# Pairing a minibinder with the β-strands of a DUF6941 protein

The surface covered by this binder lies on a DUF6941 family protein from Bacillus cereus. It offers two β-strand edges for backbone hydrogen bonding, hydrophobic side chains between them, and charged residues and loops around the rim.

Target sequence: MPIISTFMYCEQAQINSKTNRLDITAPLHVLTPPSIPSAYSFSIVFGILGLDNHRKNNIRITLMSPNQEIAFDTGDELVIEENTNLDSMPSEARGFIANMDLRNVLFNCEGMYVTSVSINREVIGEYPIFVWAGDKNE

Starting 65-residue minibinder: MSKFKIKDVEAEASKEGNLIVIKRTQFLEFEDGDEAIIEVIINFLPDNGEDLKVIANGEEEFYIR

Predicted structure:
Amino acid sequence: MPIISTFMYCEQAQINSKTNRLDITAPLHVLTPPSIPSAYSFSIVFGILGLDNHRKNNIRITLMSPNQEIAFDTGDELVIEENTNLDSMPSEARGFIANMDLRNVLFNCEGMYVTSVSINREVIGEYPIFVWAGDKNE
Amino acid sequence: MSKFKIKDVEAEASKEGNLIVIKRTQFLEFEDGDEAIIEVIINFLPDNGEDLKVIANGEEEFYIR
Repeated sequence: MPIISTFMYCEQAQINSKTNRLDITAPLHVLTPPSIPSAYSFSIVFGILGLDNHRKNNIRITLMSPNQEIAFDTGDELVIEENTNLDSMPSEARGFIANMDLRNVLFNCEGMYVTSVSINREVIGEYPIFVWAGDKNE
Repeated sequence: MSKFKIKDVEAEASKEGNLIVIKRTQFLEFEDGDEAIIEVIINFLPDNGEDLKVIANGEEEFYIR
């Protein structure tokens, strides 16, 4: 049974070439685009543990607006398969960490957005983020 | 504010060292005919150097025209 080991919104995440680990810059708990509506860029870091290494695993990430509209969707054709031939690792430790760089996501309304992570058509985590314009109202 | 719909999606996968990169480009069309692009770049890093195989697959469902 796969689980989310970590989930974080941030301004940027990228591979550190010296360590081969993700560096996370500026963890976020709100998003403040300059206006609504507008395009806004940010990153998500998430980790998965307990992937079943005896099957192909479908992965889907969506961001849902407070109005129940999709802001982004990675679709239903993204498949992860672990290499079973090198499998000395306990099943609970199998997985990965990933960062998603989201460029120009359109935010049409303020409020609580929710990112959903699904493995094999089953939602395994839901992560809120509040979105509001950071500018003073005129 | 103009509403939009997803007109088209392209997805491609590549491998760089032990990093697997999925780039998903969403093409948007607004009510007034303006267009925009959302890019979703996902970098997968397997723990312990184990290989992950990511199949973003070039199936027609990713390249809707």

In the starting model, binder strand 3 paired with target I97 through R103, while strand 4 and the preceding loop paired with target V79 through N83. All structures and shifts in binding were computational predictions, with no measurement to confirm them. Each variant was built from, and compared with, the best design so far.

## The paired strands and their borders

The first variant was F4→Y/D47→E. Binder F4 had rested on target L106, and loop residue D47 had grazed target M89, G95 and I97. Predicted binding stayed about the same, so the starting design was retained. Y4 preserved the L106 contact, and E47 formed a backbone hydrogen bond with target G95 that brought no evident net benefit.

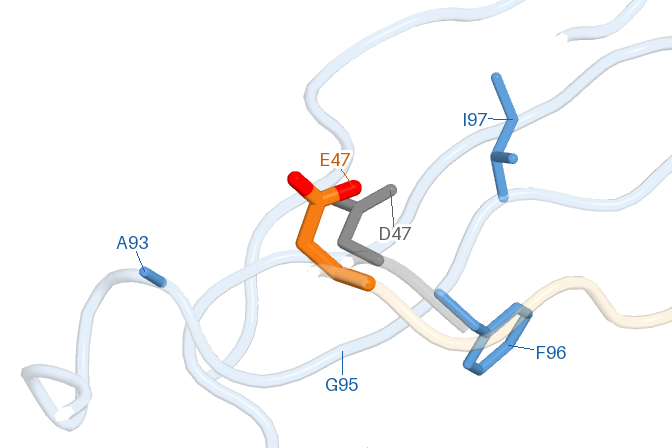
Binder D47→E beside target G95, F96 and I97, with the old side chain gray, the new one orange and target residues blue. Throughout, dashed lines are the polar contacts of just the one model drawn; the text counts only contacts that most of the models share.

In E39→N/F44→V/F62→M, binder E39 had paired with target R103, F44 had packed against target I80, F96 and A98, and F62 on strand 5 had lacked a steady partner. The combination was computed to be roughly neutral and was not kept. The variant could not be placed reliably on the target, leaving no structural explanation.

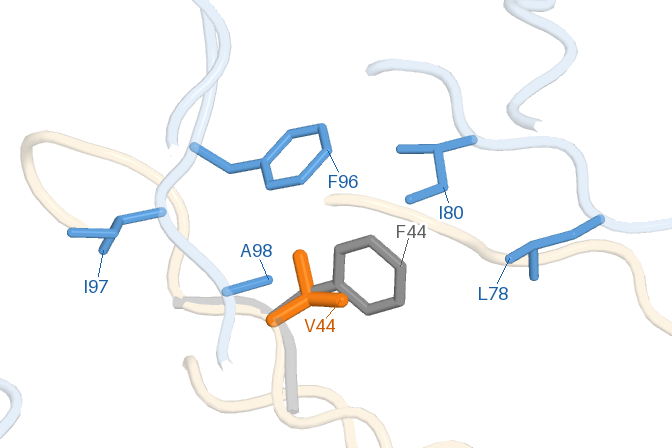
Binder F44→V near target L78, I80, F96 and A98.

Next came I38→N/L52→I. On strand 3, I38 had touched target N104 and V105; on strand 4, L52 had touched target E82 and F96. This variant was expected to bind about equally well and was set aside. N38 retained only N104, and I52 merely brushed the target, suggesting some tolerance for lighter packing at these positions.

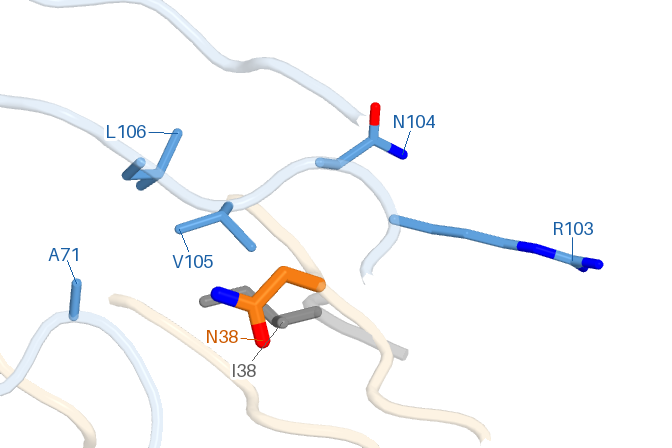
Binder I38→N beside target N104, V105 and L106.

R24→F/E39→M/E50→Q replaced three charged binder residues. R24 on strand 2 had hydrogen-bonded to the backbone of target T74, E39 had paired with target R103, and loop residue E50 had leaned on target L86 and M89. Predicted binding was essentially unchanged, and the changes were dropped. F24 packed against target T74 and L78, and M39 preserved the pairing, but losses elsewhere, including binder D51's backbone bond to target N83, may have offset any gain.

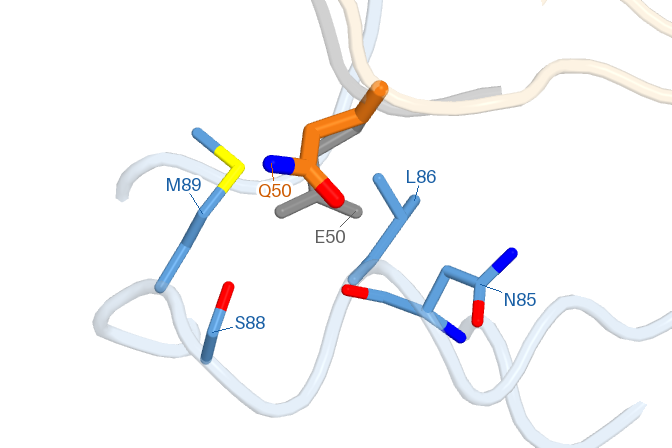
Binder E50→Q near target L86 and M89.

## Strand 3 and the hydrophobic center

In V40→R/N43→W/F44→V/E61→K, binder V40 had contacted target L102, N43 had paired with target N99, and F44 had sat against target I80, F96 and A98. E61 on strand 5 had made no lasting contact. The variant was predicted to bind worse and was discarded. No dependable pose emerged, although placing arginine's charge against a hydrophobic surface was one plausible cost.

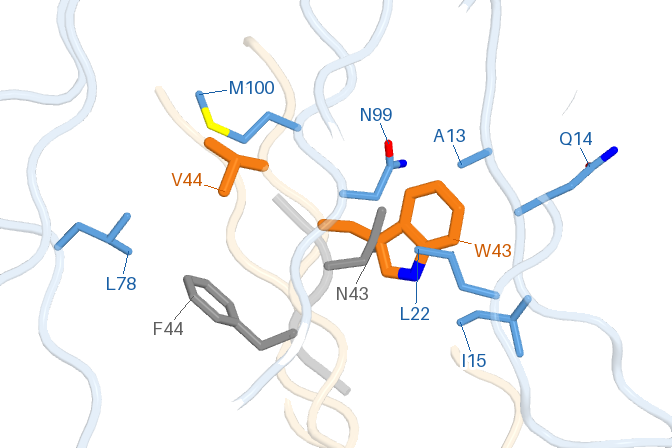
Binder N43→W/F44→V with target I15, L78, N99 and M100.

V40→I/F44→I altered the same valine beside target L102 and the phenylalanine beside target I80, F96 and A98. The pair was computed to be favorable, giving a new best design so far. I40 reached target F72, T74 and M100 as well as L102, whereas I44 kept only F96, and binder L52 lost its contact with that residue. Isoleucine's extra carbon at position 40 probably filled hydrophobic space, though neither change was tested alone.

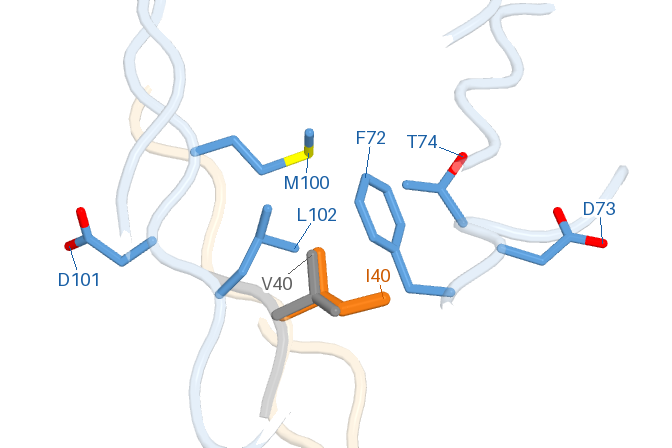
Binder V40→I among target F72, T74, M100 and L102.

A11→I/I42→L combined a strand 1 alanine that had no steady partner with a strand 3 isoleucine that had touched target M100. It was predicted to stabilize the complex and was carried forward. L42 reached target F46 in addition to M100, I11 met target E77, and binder R24 gained a salt bridge to that glutamate. Leucine branches farther from the backbone than isoleucine and may have fitted the center better, but the contacts around E77 could also have contributed.

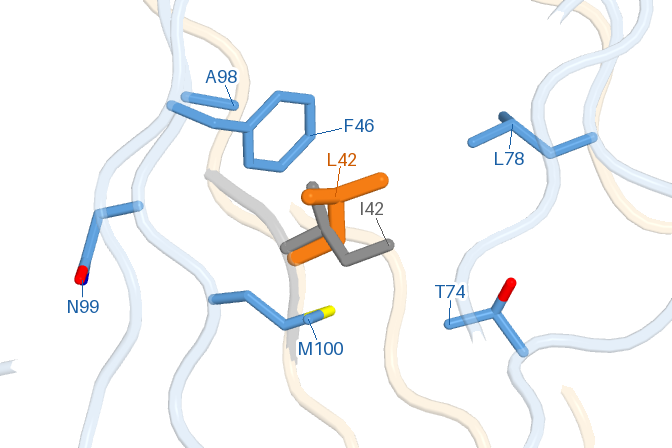
Binder I42→L near target F46, L78 and M100.

## The strand edges and neighboring loops

In R24→S/D47→K/G49→R, binder R24 had engaged the backbone of target D73, packed against T74 and formed the E77 salt bridge. In the binder loop, D47 had skimmed target G95 and F96, and G49 had skimmed target L86. The result was expected to be a much weaker binder and was rejected. Its pose was uncertain. Serine could not have maintained the salt bridge, and replacing a flexible glycine may have strained the loop.

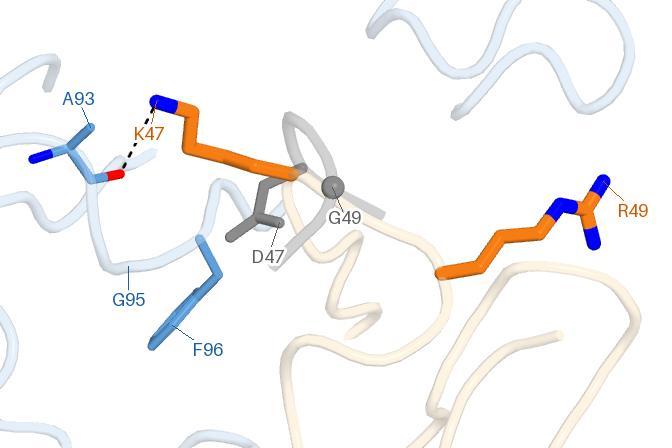
Binder D47→K/G49→R near target A93, G95 and F96.

N43→K/E50→V followed. Binder N43 had hydrogen-bonded to target N99, while E50 had contacted target M89, R94, the G95 backbone and the similarly charged E82. The pair was computed to be unfavorable and was not retained. K43 kept the backbone pairing, but V50 shifted onto target I80, binder D51 lost its bond to target N83, and binder K53 approached the like charge of target K56. This rearrangement may have outweighed any relief of repulsion at E82.

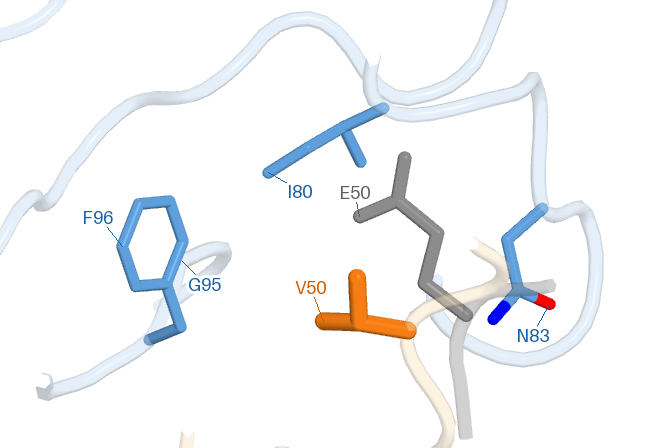
Binder E50→V near target I80, N83 and F96, with the old binder laid onto the new pose.

In I40→W/N43→I/A56→R, binder I40 had nestled among target F72, T74, M100 and L102, N43 had paired with target N99, and A56 on strand 4 had lightly touched target E77. The variant was predicted to bind far worse and was abandoned. No reliable arrangement was found. Tryptophan may have been too bulky for the space that held isoleucine, although the other changes could have shared the blame.

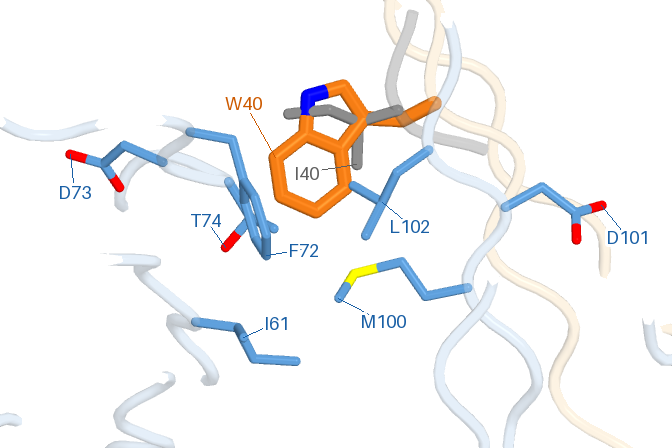
Binder I40→W among target F72, T74, M100 and L102, with the variant laid onto the earlier design's pose.

N43→D/L45→F/K53→I involved both paired strands. Binder N43 had paired with target N99, L45 had paired with target I97 and touched I15, and K53 had formed backbone and salt-bridge interactions with target E81. These changes were predicted to destabilize the complex and were dropped. The binder adopted a different pose, with D43 at target N83 and both F45 and I53 at target N85. Losing the original pairing at these positions was a likely cause.

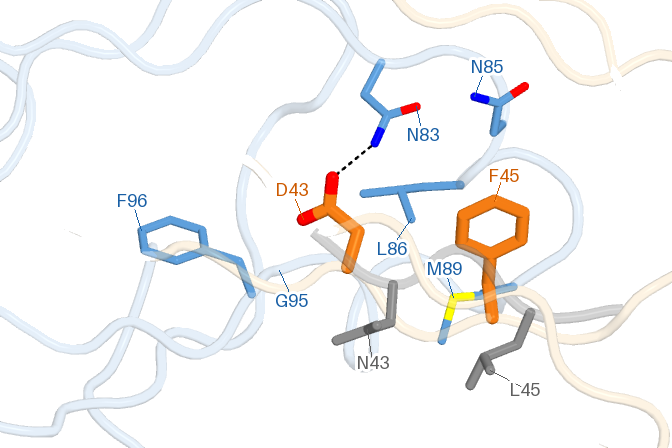
Binder L45→F/N43→D near target N83, N85 and L86, with the old binder laid onto the new pose.

In S2→I/L45→A/E50→V, binder S2 near the N-terminus had lacked a steady contact, L45 had lain against target I15 and I97, and E50 had sat by target E82, M89, R94 and G95. The variant was expected to be a stronger binder and became the best design so far. I2 packed against target P37 and bonded through its backbone to target N108. A45 preserved the I15 contact and I97 pairing, V50 rested on target M89, and binder D51 gained a bond to target T84. The new N-terminal contacts and removal of a charge near E82 may have helped, but E50→V had also appeared in an unfavorable pair, so it did not guarantee a gain.

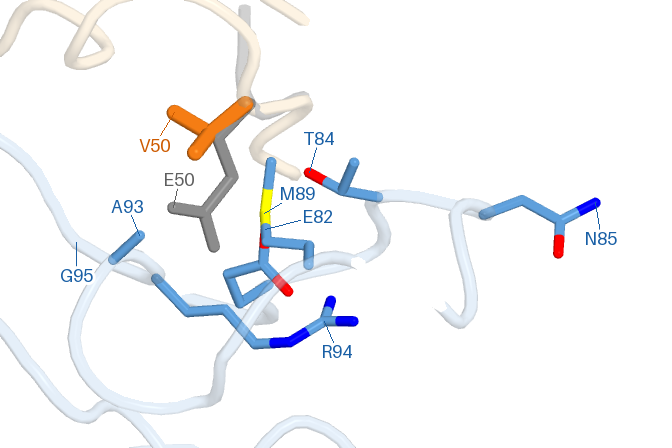
Binder E50→V beside target E82, M89 and R94.

R24→L/I38→D/N43→E/A45→F came next. Binder R24 had engaged target D73, T74 and E77, and I38 had grazed target A71, R103 and N104. N43 and A45 had paired with target N99 and I97, respectively. The set was computed to be strongly unfavorable and was discarded. F45 spread over target I15, N20, L22 and I97, and E43 kept its pairing, but L24 retained only the T74 contact. Losing arginine's polar bonds while adding negative charges to an already acidic binder may have outweighed the extra packing.

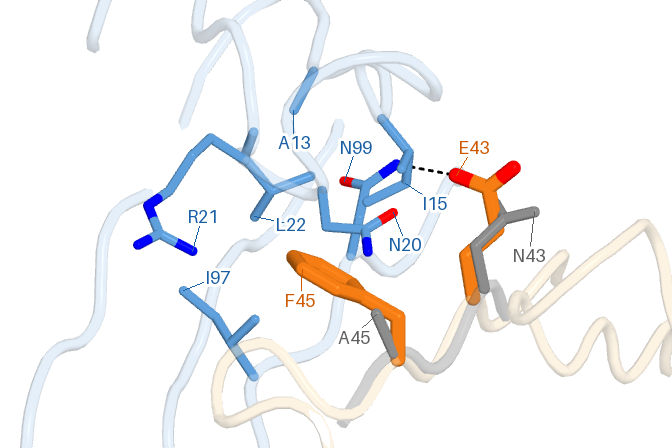
Binder A45→F/N43→E with target I15, N20, L22, I97 and N99.

## The rim of the interface

In I2→H/L52→R, binder I2 had contacted target P37 and N108, and L52 had lain against target E82 and F96. Predicted binding was far worse, and neither change was kept. H2 made only glancing contact, while R52 gained a salt bridge to target E82 and a bond to the G95 backbone. The loosened N-terminus, or the cost of shielding a charge from water beside F96, may have exceeded the value of those bonds.

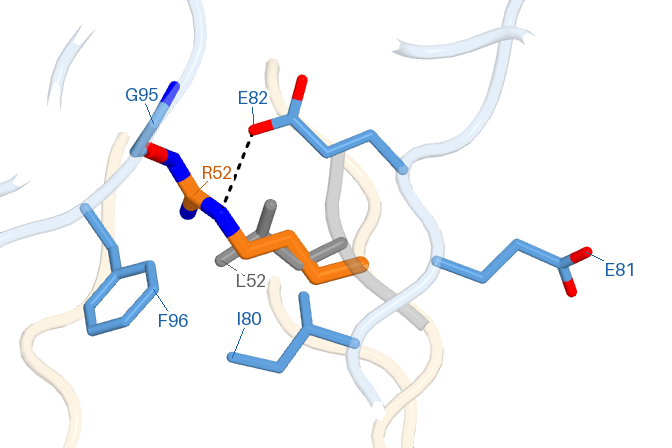
Binder L52→R beside target E82, G95 and F96.

Q26→H/N43→F/D47→A/A56→V changed the binder residue paired with target N99, along with Q26, D47 and A56, which had lightly touched target D73, the G95 region and E77, respectively. The variant was predicted to bind better and was carried forward. A47 formed a backbone bond with target G95 and packed against F96, while binder N48 bonded to the backbone of target A93. The other changed positions retained similar contacts. A better-seated loop was a plausible reason, although the G95 bond had appeared with E47 without a gain.

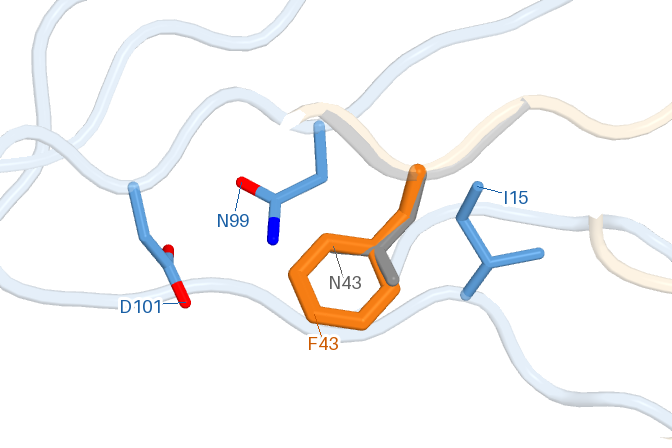
Binder N43→F near target I15, N99 and D101.

In I11→A/I38→V/F43→N, binder I11 had touched target E77, I38 had touched target N104 and V105, and F43 had paired with and leaned on target N99. The computed effect was about neutral, so the best design so far stood. A11 and V38 kept those contacts, and N43 kept the backbone bond. This suggested that the larger side chains at 11 and 43 were not essential to the earlier gains.

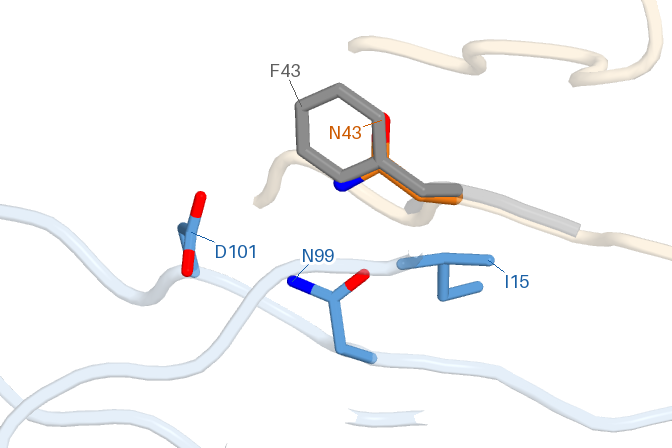
Binder F43→N near target I15, N99 and D101.

In F4→Y/L19→V/D51→N, binder F4 had rested on target L106, L19 on strand 2 had touched target I15, and the D51 backbone had bonded to target N83 and T84. The combination was predicted to stabilize the complex and was kept. All of those contacts persisted, while binder V50 gained contact with target E82 and binder I55 lost contact with target E81. The contacts did not clearly explain the improvement, though removing a negative charge near this acidic stretch may have helped.

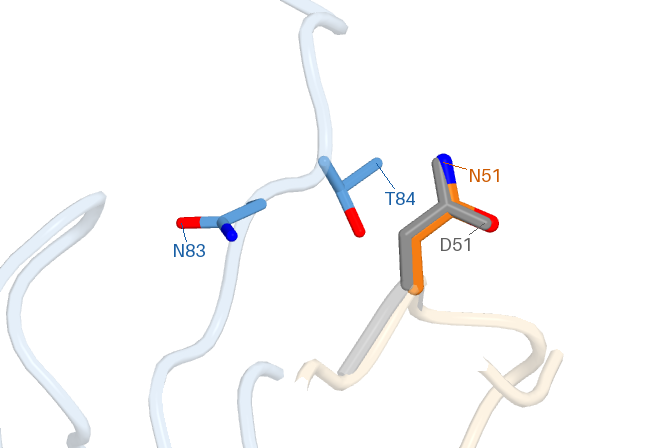
Binder D51→N beside target N83 and T84.

## The interface as a whole

That last variant was the best overall and was predicted to bind far better than the starting design, with a confidently modelled interface.

Final sequence: MIKYKIKDVEIEASKEGNVIVIKRTHFLEFEDGDEAIIEIILFIAPANGVNLKVIVNGEEEFYIR

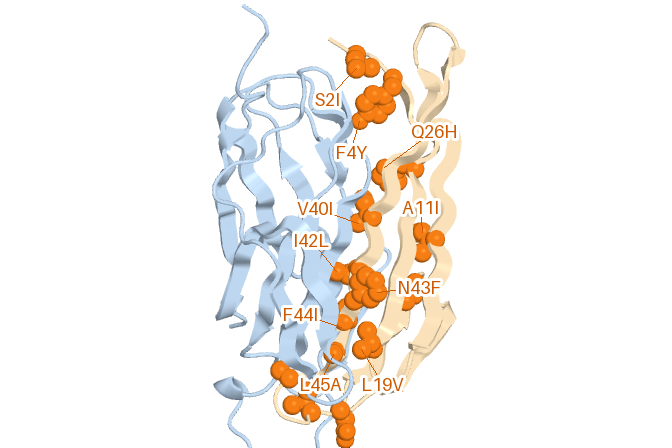
The whole final complex, with the target pale blue, the binder pale orange and side chains that differ from the start as orange spheres.

The predictions favored a binder paired along both target edges. Binder positions 39, 41, 43, 45 and 47 bonded to the backbones of target R103, D101, N99, I97 and G95, while positions 51, 53, 55 and 57 bonded to target N83, E81, V79 and E77. Between the edges, they favored medium-sized aliphatic side chains: I40 against target F72, M100 and L102, L42 against target F46 and M100, and I44 against target L78, I80 and F96.

Around that center, the favored design had a hydrophobic residue at 2 for target P37, aromatic or aliphatic residues at 4, 28 and 30 around target L106, and small or uncharged residues at 45, 47, 50 and 51. Arginine at 24 looked worth preserving once it bridged to target E77, whereas positions 11, 38 and 43 allowed some variation.

Because changes always came in groups, the warnings were inferences. The predictions argued against charge or great bulk at 40, phenylalanine at 45, acidic residues at 43, and added positive charge at 47, 49 or 52. Above all, they favored filling the hydrophobic center while leaving the backbone pairing intact.